# Antibody substitutions against a DUF2442 domain-containing protein

Target, a DUF2442 domain-containing protein from Neisseriaceae: MTRTHQNARLLAVRHLPDEEKLILSFENLPEHEFSCVADFVFNGFFAHNVLFGIDEYSVETLPPRIAAEFPVLSYYLHSGEEWQIFHLSPSAGLGGIVVCATL

Starting antibody Fv: VH: EVQLVQSGAEVKKPGESLKISCKGSGYTSTDYWIGWVRQMPGKGLEWMGIIFLVVGFIRYSPSFQGQVTISADKSISTAYLQWSSLKASDTAMYYCARTTTDEKNGIRFAYWGQGTLVTVSS VL: QSVLTQPPSVSGAPGQRVTISCTGSSSNSRFGSYVHWYQQLPGTAPKLLIYGNNKRPSGVPDRFSGSKSGTSASLAITGLQSEDEADYYCQSRIRGKPYEVFGGGTKLTVL

Modelled complex:
Amino acid sequence: MTRTHQNARLLAVRHLPDEEKLILSFENLPEHEFSCVADFVFNGFFAHNVLFGIDEYSVETLPPRIAAEFPVLSYYLHSGEEWQIFHLSPSAGLGGIVVCATL
Amino acid sequence: EVQLVQSGAEVKKPGESLKISCKGSGYTSTDYWIGWVRQMPGKGLEWMGIIFLVVGFIRYSPSFQGQVTISADKSISTAYLQWSSLKASDTAMYYCARTTTDEKNGIRFAYWGQGTLVTVSS
Amino acid sequence: QSVLTQPPSVSGAPGQRVTISCTGSSSNSRFGSYVHWYQQLPGTAPKLLIYGNNKRPSGVPDRFSGSKSGTSASLAITGLQSEDEADYYCQSRIRGKPYEVFGGGTKLTVL
């Protein structure tokens, strides 16, 4: 597990549902694209959005505290399938989760 | 013993609202899903959606998203299926069903209610 | 229509073996890791018959069995009996999607 986008200033979120993609735009960093997006939940998109970072988990490695914070994850934890679960850890403003299929 | 008892048959006119219920007994945990399944006359089973009673999280089939409301009152172990405005095409048998607590083998319905027949005609 | 395809009907004589298939209808309709099977006797609610591809709940006779290979799953019934006359449904998640589906159903007739 490796934290990415540490202290990144998030400027925009764009969802491309027909392509199953979610794009994050940052100040002074390349865009980040999530593919095969099954679900996401964001909280607190305000005038200023800064991430502590983005952490990637599997169903097996997901911390219980994150599972409790985002009830939507109950479906994926009970599916019997593999998922990539990304946690956007907020320093200010937006945080949340993104769930992607692993194929 | 786990039992799911559904509310009785309904005869309604198009445009009327309806809320049917599914009451569980024989268990005290809320760590399970309740789902709703439609069966139109002479047709197969259709997965409508599911609710996780512990937290109230709901997942709908795309075909039913925005067409019905699934809800629950976990204090009385009861799930609900609700329409704001019935159509004749809503005429069907509606089953509720409950999962097991086993997370490893996928979501499946181990326990079923007796069904609620909803008839919508003018 | 369901993205999980089952034959509309199958038949067999008492004592015979029958199989019922469940397949994804396209490459984008692949089902998930687990397939479950339900029996619906005439005029009754469905009953869980097989879960997790090949596991039987308590009380289900061992003449009912399930298997899964690639994009196809199969329910087998050996020693066919008249009380097996029912509708049979597979159920699975569509891979990459956050919801479940039933197959179209198969009517089993015992001759």

HC and LC mark the antibody's heavy and light chains, and residues with neither label belong to the target. Numbering runs sequentially along each chain shown.

The site centers on a helical stretch of the target that includes P71, S74, Y75 and H78. The heavy chain lies along it and reaches D39 on a strand. The light chain also meets Y75, along with loop residues G80 and E81 and strand residue E20. Every structure and binding effect described here is computed, not measured.

Each variant is made from the running best and compared with it, beginning with the starting design.

## The helical stretch and its acidic neighbors

HC I107, in CDR-H3, rests against target Y75 and H78. What does HC I107H do?

Result: Predicted binding is about the same. Histidine keeps both contacts, reaches S79 and hydrogen-bonds to the Y75 backbone. Hydrogen bonds lost at HC W33 and LC S33 may offset these gains.

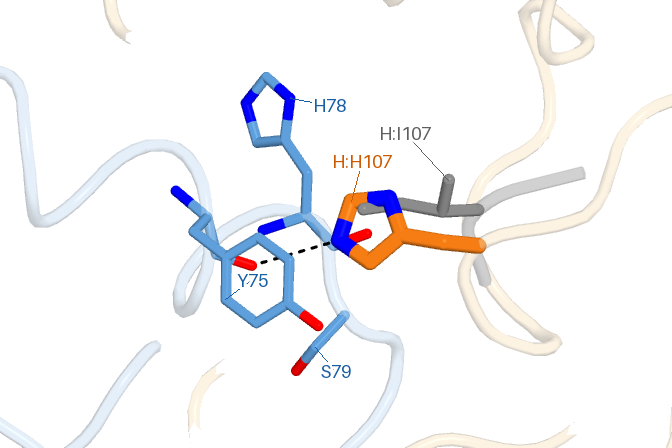
HC I107H with target Y75, H78 and S79, showing the old side chain in gray, the new one in orange and target residues in blue. Only one of the repeated predictions is pictured each time, with dashes for its possible hydrogen bonds; some don't hold up in repeat predictions, and the text doesn't count them.

HC F52 lies against S74 and H78, HC R59 forms a salt bridge with D39 and touches Y75, and HC I107 meets Y75 and H78. How do HC F52Q, HC R59Y and HC I107R fare together?

Result: The combination is predicted to weaken binding. The antibody cannot be placed reliably, so its new contacts are unknown. Making two hydrophobic positions polar may be costly, but no single substitution can be blamed.

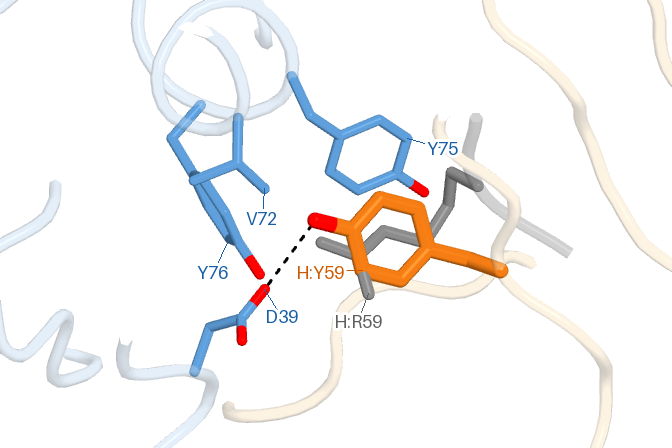
HC R59Y with target D39, V72, Y75 and Y76.

LC K97, in CDR-L3, forms a salt bridge with target E20. What follows when LC K97E reverses its charge?

Result: The variant performs about equally in silico. Glutamate now sits near the like charge of E20, which suggests that the original pairing contributes little.

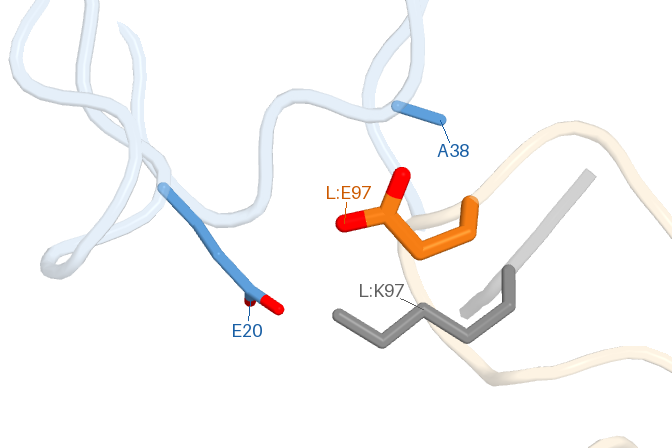
LC K97E with target E20 and A38.

HC R59, in CDR-H2, pairs with target D39 and leans on Y75. What is the effect of HC R59D?

Result: Binding is expected to stay much the same. Aspartate loses the salt bridge and only grazes Y75. New backbone hydrogen bonds elsewhere, to H78 and G80, may compensate.

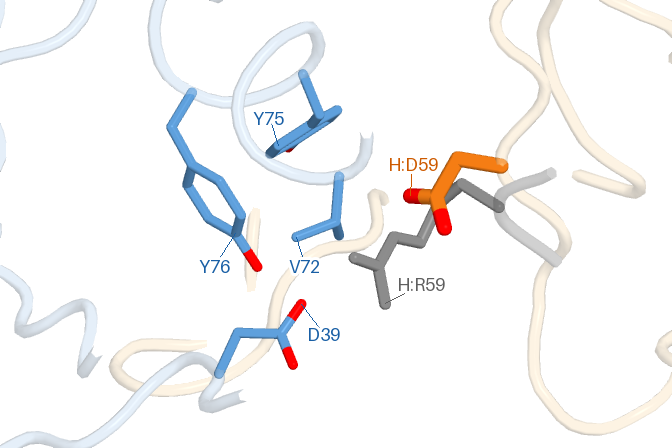
HC R59D with target D39, V72, Y75 and Y76.

HC W33, in CDR-H1, covers S74 and Y75 and hydrogen-bonds to H78. HC F52 meets S74 and H78, while HC G106 brushes H78 and S79. What happens with HC W33Y, HC F52E and HC G106H combined?

Result: This variant underperforms in silico and yields no dependable model of the complex. A smaller ring, a new charge beside the helix or added bulk in CDR-H3 could each contribute, and their effects cannot be separated.

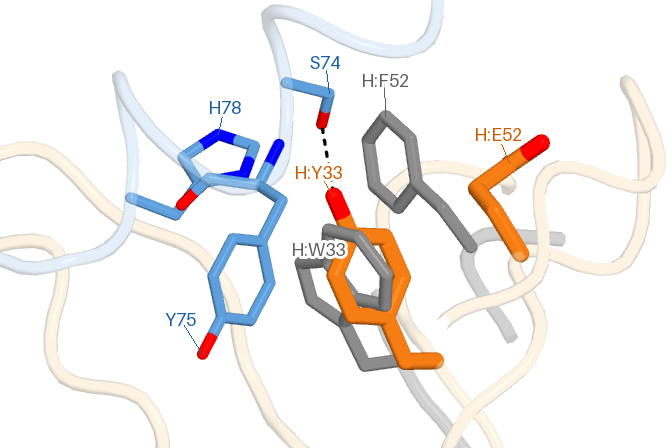
HC W33Y and HC F52E with target S74, Y75 and H78.

## The loops around target P71 and Y75

HC F57, in CDR-H2, sits against target P71 and V72. How does HC F57L compare?

Result: Predicted affinity hardly moves. Leucine makes only glancing contact with P71, so the aromatic ring appears dispensable.

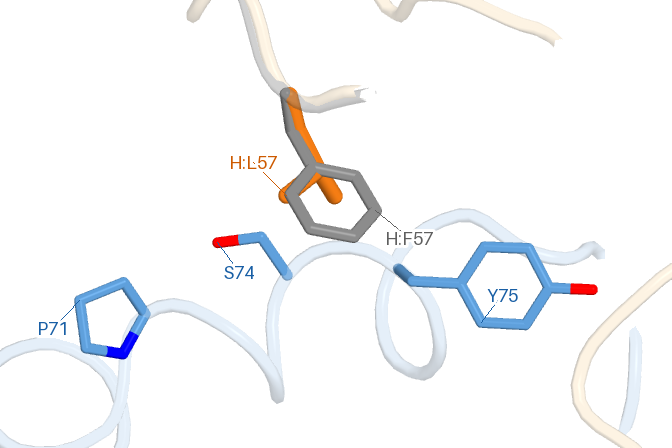
HC F57L with target P71, S74 and Y75, the old binder overlaid on the new pose.

LC P98, in CDR-L3, nestles against target Y75 and Y76. What does LC P98V change?

Result: It is expected to be a comparable binder. Valine touches A38 and Y76, and its backbone hydrogen-bonds to Y75. Proline's rigid ring does not seem essential.

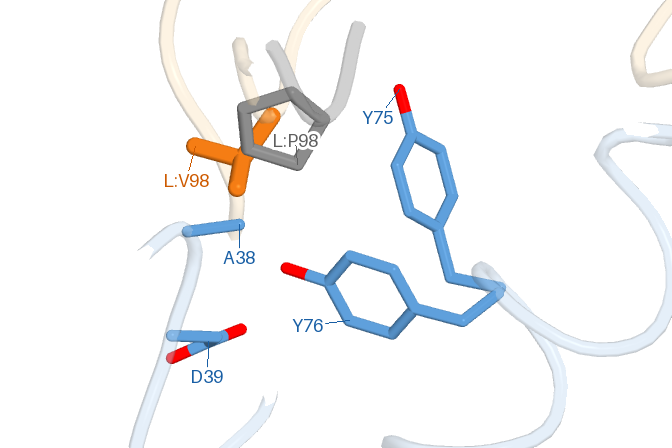
LC P98V with target A38, D39, Y75 and Y76.

The running best is still the starting design, with HC R59 paired to D39 and touching Y75. What comes of HC R59K?

Result: The variant is predicted to bind more tightly and becomes the running best. Lysine keeps both interactions while its neighbors shift: HC F52 trades S74 for P71, HC E103 gains a hydrogen bond to S74, and HC W33 loses its S74 contact and its bond to H78. Since aspartate is tolerated here, the gain may reflect fit more than charge, though the contacts do not settle this.

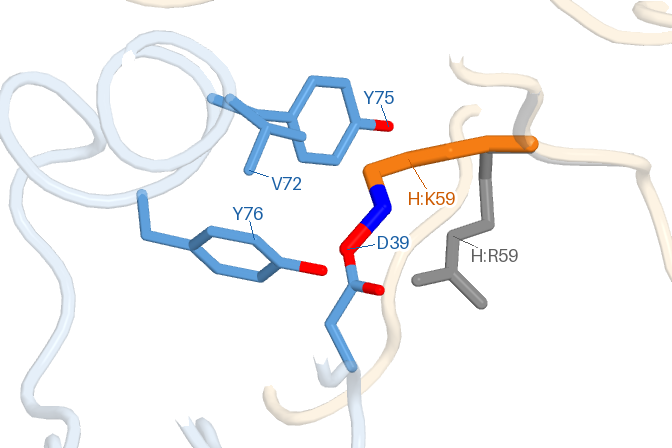
HC R59K with target D39, V72, Y75 and Y76, the old binder overlaid on the new pose.

HC F52, in CDR-H2, now rests on target P71. How does HC F52M fare?

Result: It outperforms the running best in silico and is carried forward. Methionine also rests on P71, and HC E103 loses its bond to S74, so the contacts do not explain the gain. A flexible hydrophobic chain may simply settle more easily.

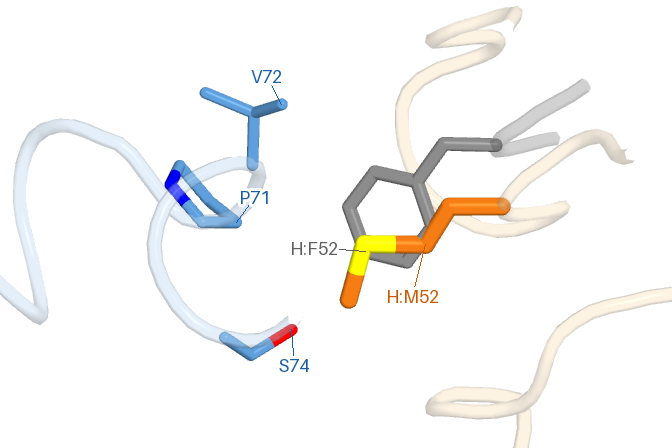
HC F52M with target P71, V72 and S74.

HC M52 touches P71, HC E103 in CDR-H3 touches H78, and LC R93 in CDR-L3 lies against Y75 and hydrogen-bonds to its backbone. What do HC M52Y, HC E103L and LC R93P do together?

Result: They are predicted to strengthen binding, and all three enter the running best. Tyrosine covers S74 and H78, leucine meets H78, and proline touches E81. HC W33 regains its S74 contact and H78 hydrogen bond, while HC I50 reaches Y75. Better packing around the helix is a plausible reason, but the credit belongs to the set.

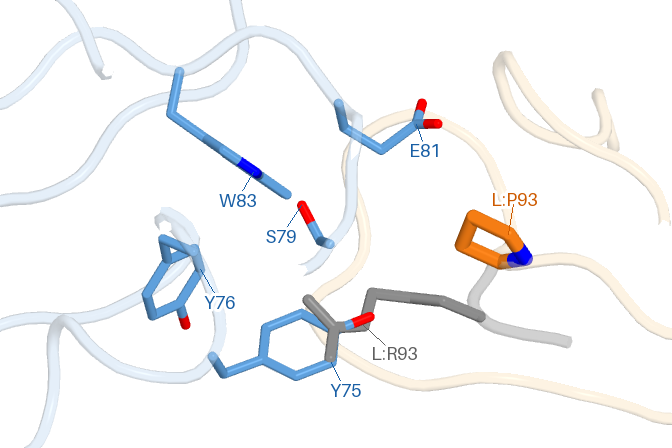
LC R93P with target Y75, Y76, S79, E81 and W83.

HC V55, in CDR-H2, contacts target P71. What is the effect of HC V55N?

Result: This variant is expected to be a stronger binder and takes over as the running best. Asparagine stays against P71 and adds a hydrogen bond to S74. Its small amide probably helps by giving the serine a polar partner without sacrificing packing.

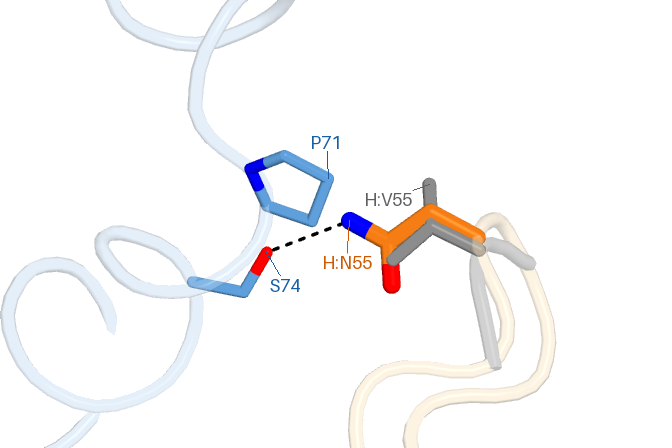
HC V55N with target P71 and S74.

## CDR-L3 and the neighboring strands and loops

LC G96 makes faint contact with target A38, W83, A101 and L103. What happens with LC G96V?

Result: Computed binding is essentially unchanged. Valine fits against target E20, C36, A38 and A101, but HC K59 loses its salt bridge and HC I107 loses contact with Y75 and S79. The gains and losses may cancel.

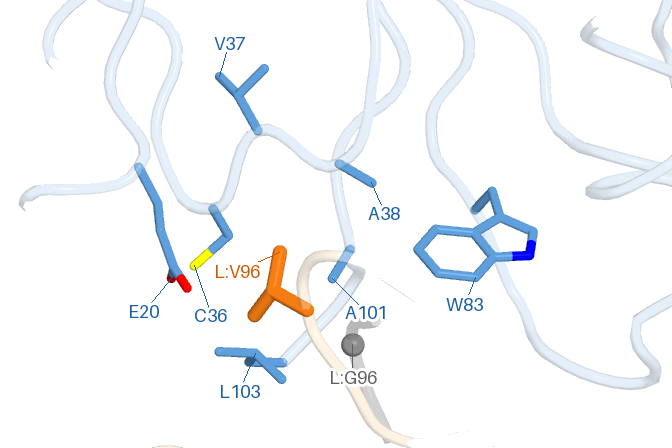
LC G96V with target E20, C36, A38, W83, A101 and L103.

LC P98 still lies against target Y75 and Y76. How does LC P98G compare?

Result: The two designs are about level in silico. Glycine scarcely reaches either tyrosine. Taken with the valine variant, this suggests that side-chain packing here matters little.

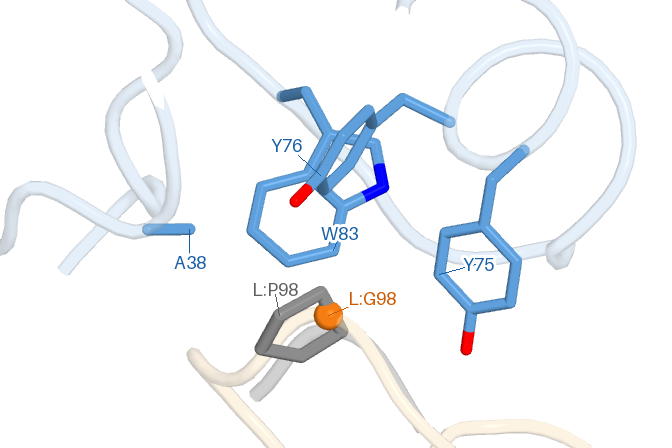
LC P98G with target A38, Y75, Y76 and W83.

LC R95 leans on target L103. What does LC R95Q do?

Result: The variant is predicted to bind about as tightly. Glutamine makes no lasting contact with the target, so the arginine's contact probably adds little.

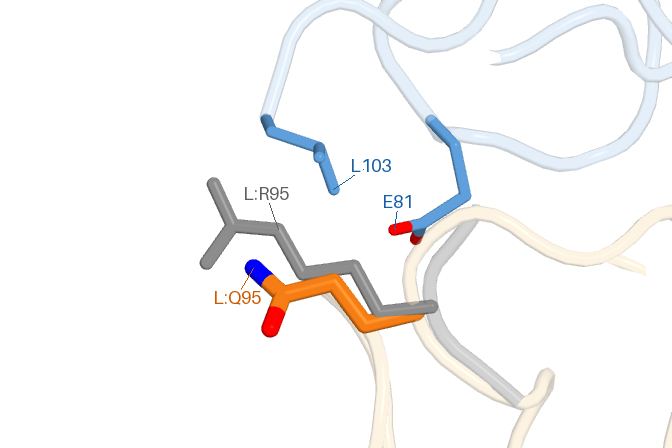
LC R95Q with target E81 and L103.

## CDR-H2 beside target S74

HC Y52 covers target S74 and H78. What follows when HC Y52F removes its hydroxyl?

Result: Predicted binding holds steady. Phenylalanine covers the same residues, implying that the ring does the work and the hydroxyl is optional. The running best keeps tyrosine.

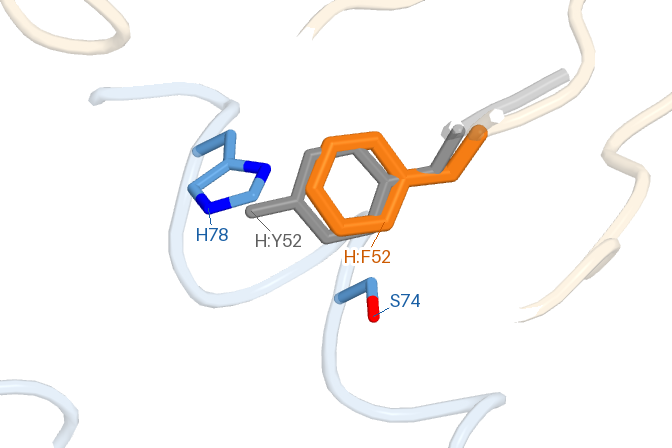
HC Y52F with target S74 and H78.

Starting again from HC Y52 against S74 and H78, what is the effect of HC Y52Q?

Result: The variant is predicted to bind far more weakly. Glutamine hydrogen-bonds to S74 but loses the packing, and the bonds from HC W33 to H78 and HC N55 to S74 disappear. A large, mostly nonpolar side chain probably both covers the helix and supports its neighbors.

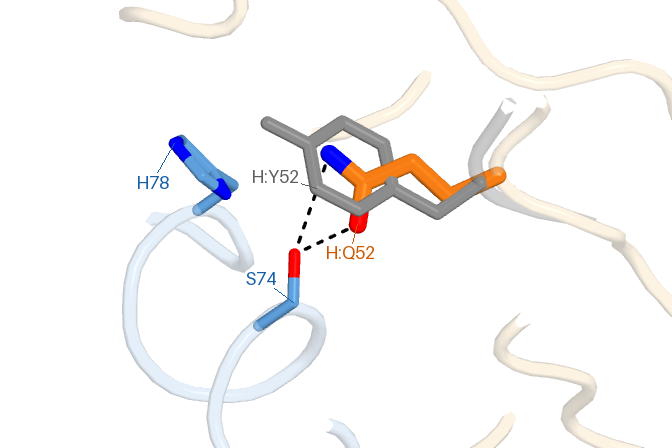
HC Y52Q with target S74 and H78.

HC N55 touches target P71 and hydrogen-bonds to S74. How does HC N55I fare?

Result: It is expected to be a weaker binder. Isoleucine keeps the P71 contact but, like valine, has no polar group for S74. Both comparisons point to that hydrogen bond as asparagine's likely advantage.

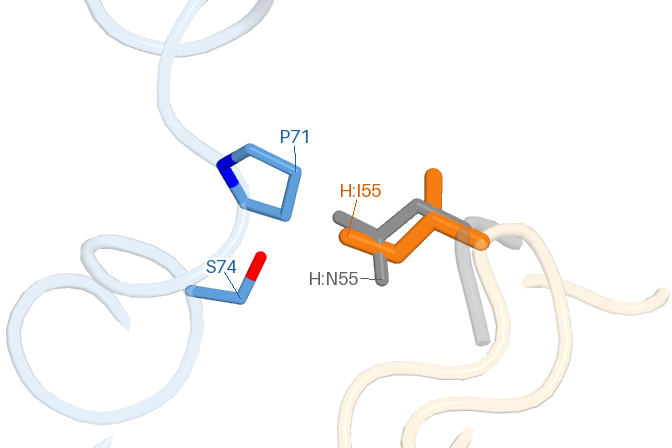
HC N55I with target P71 and S74.

## The whole interface

The overall best design carries HC F52Y, HC V55N, HC R59K, HC E103L and LC R93P. It is predicted to bind far more tightly than the starting design, and its interface is modelled with confidence.

Its sequence: VH: EVQLVQSGAEVKKPGESLKISCKGSGYTSTDYWIGWVRQMPGKGLEWMGIIYLVNGFIKYSPSFQGQVTISADKSISTAYLQWSSLKASDTAMYYCARTTTDLKNGIRFAYWGQGTLVTVSS VL: QSVLTQPPSVSGAPGQRVTISCTGSSSNSRFGSYVHWYQQLPGTAPKLLIYGNNKRPSGVPDRFSGSKSGTSASLAITGLQSEDEADYYCQSPIRGKPYEVFGGGTKLTVL

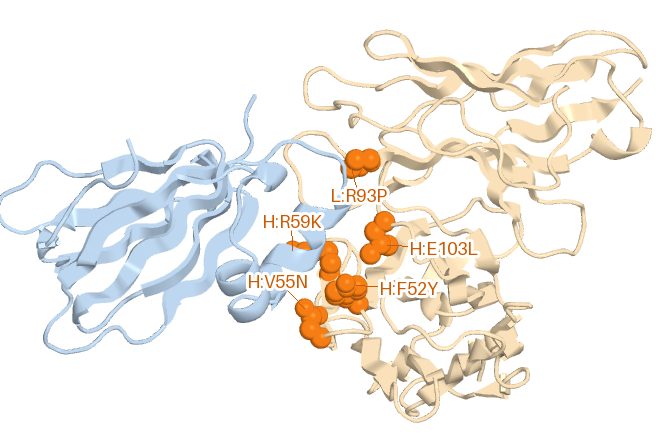
The whole complex, with the target in pale blue, the antibody in pale orange and side chains that differ from the start as orange spheres.

The predictions favor a binder that packs closely around target P71, S74, Y75 and H78. The clearest preferences lie in CDR-H2. HC position 52 suits a large, mostly nonpolar side chain: tyrosine and phenylalanine are comparable in the best design, and methionine outperforms phenylalanine in an earlier setting. HC position 55 favors asparagine, which can hydrogen-bond to S74. At HC position 59, lysine is preferred to arginine, although the salt bridge itself appears optional.

HC W33, HC L103 and HC I107 surround target H78, LC Y99 and LC E100 hydrogen-bond to Y75, and LC S33 and LC P93 meet E81. The support for HC L103 and LC P93 comes only from their combination with HC Y52. HC position 57 and LC positions 95 to 98 tolerate the substitutions tried.

The predictions argue most strongly against glutamine at HC position 52, and also against the purely hydrophobic valine or isoleucine at HC position 55. They likewise disfavor both combinations that put glutamine or glutamate at HC position 52 while altering other residues facing the helix.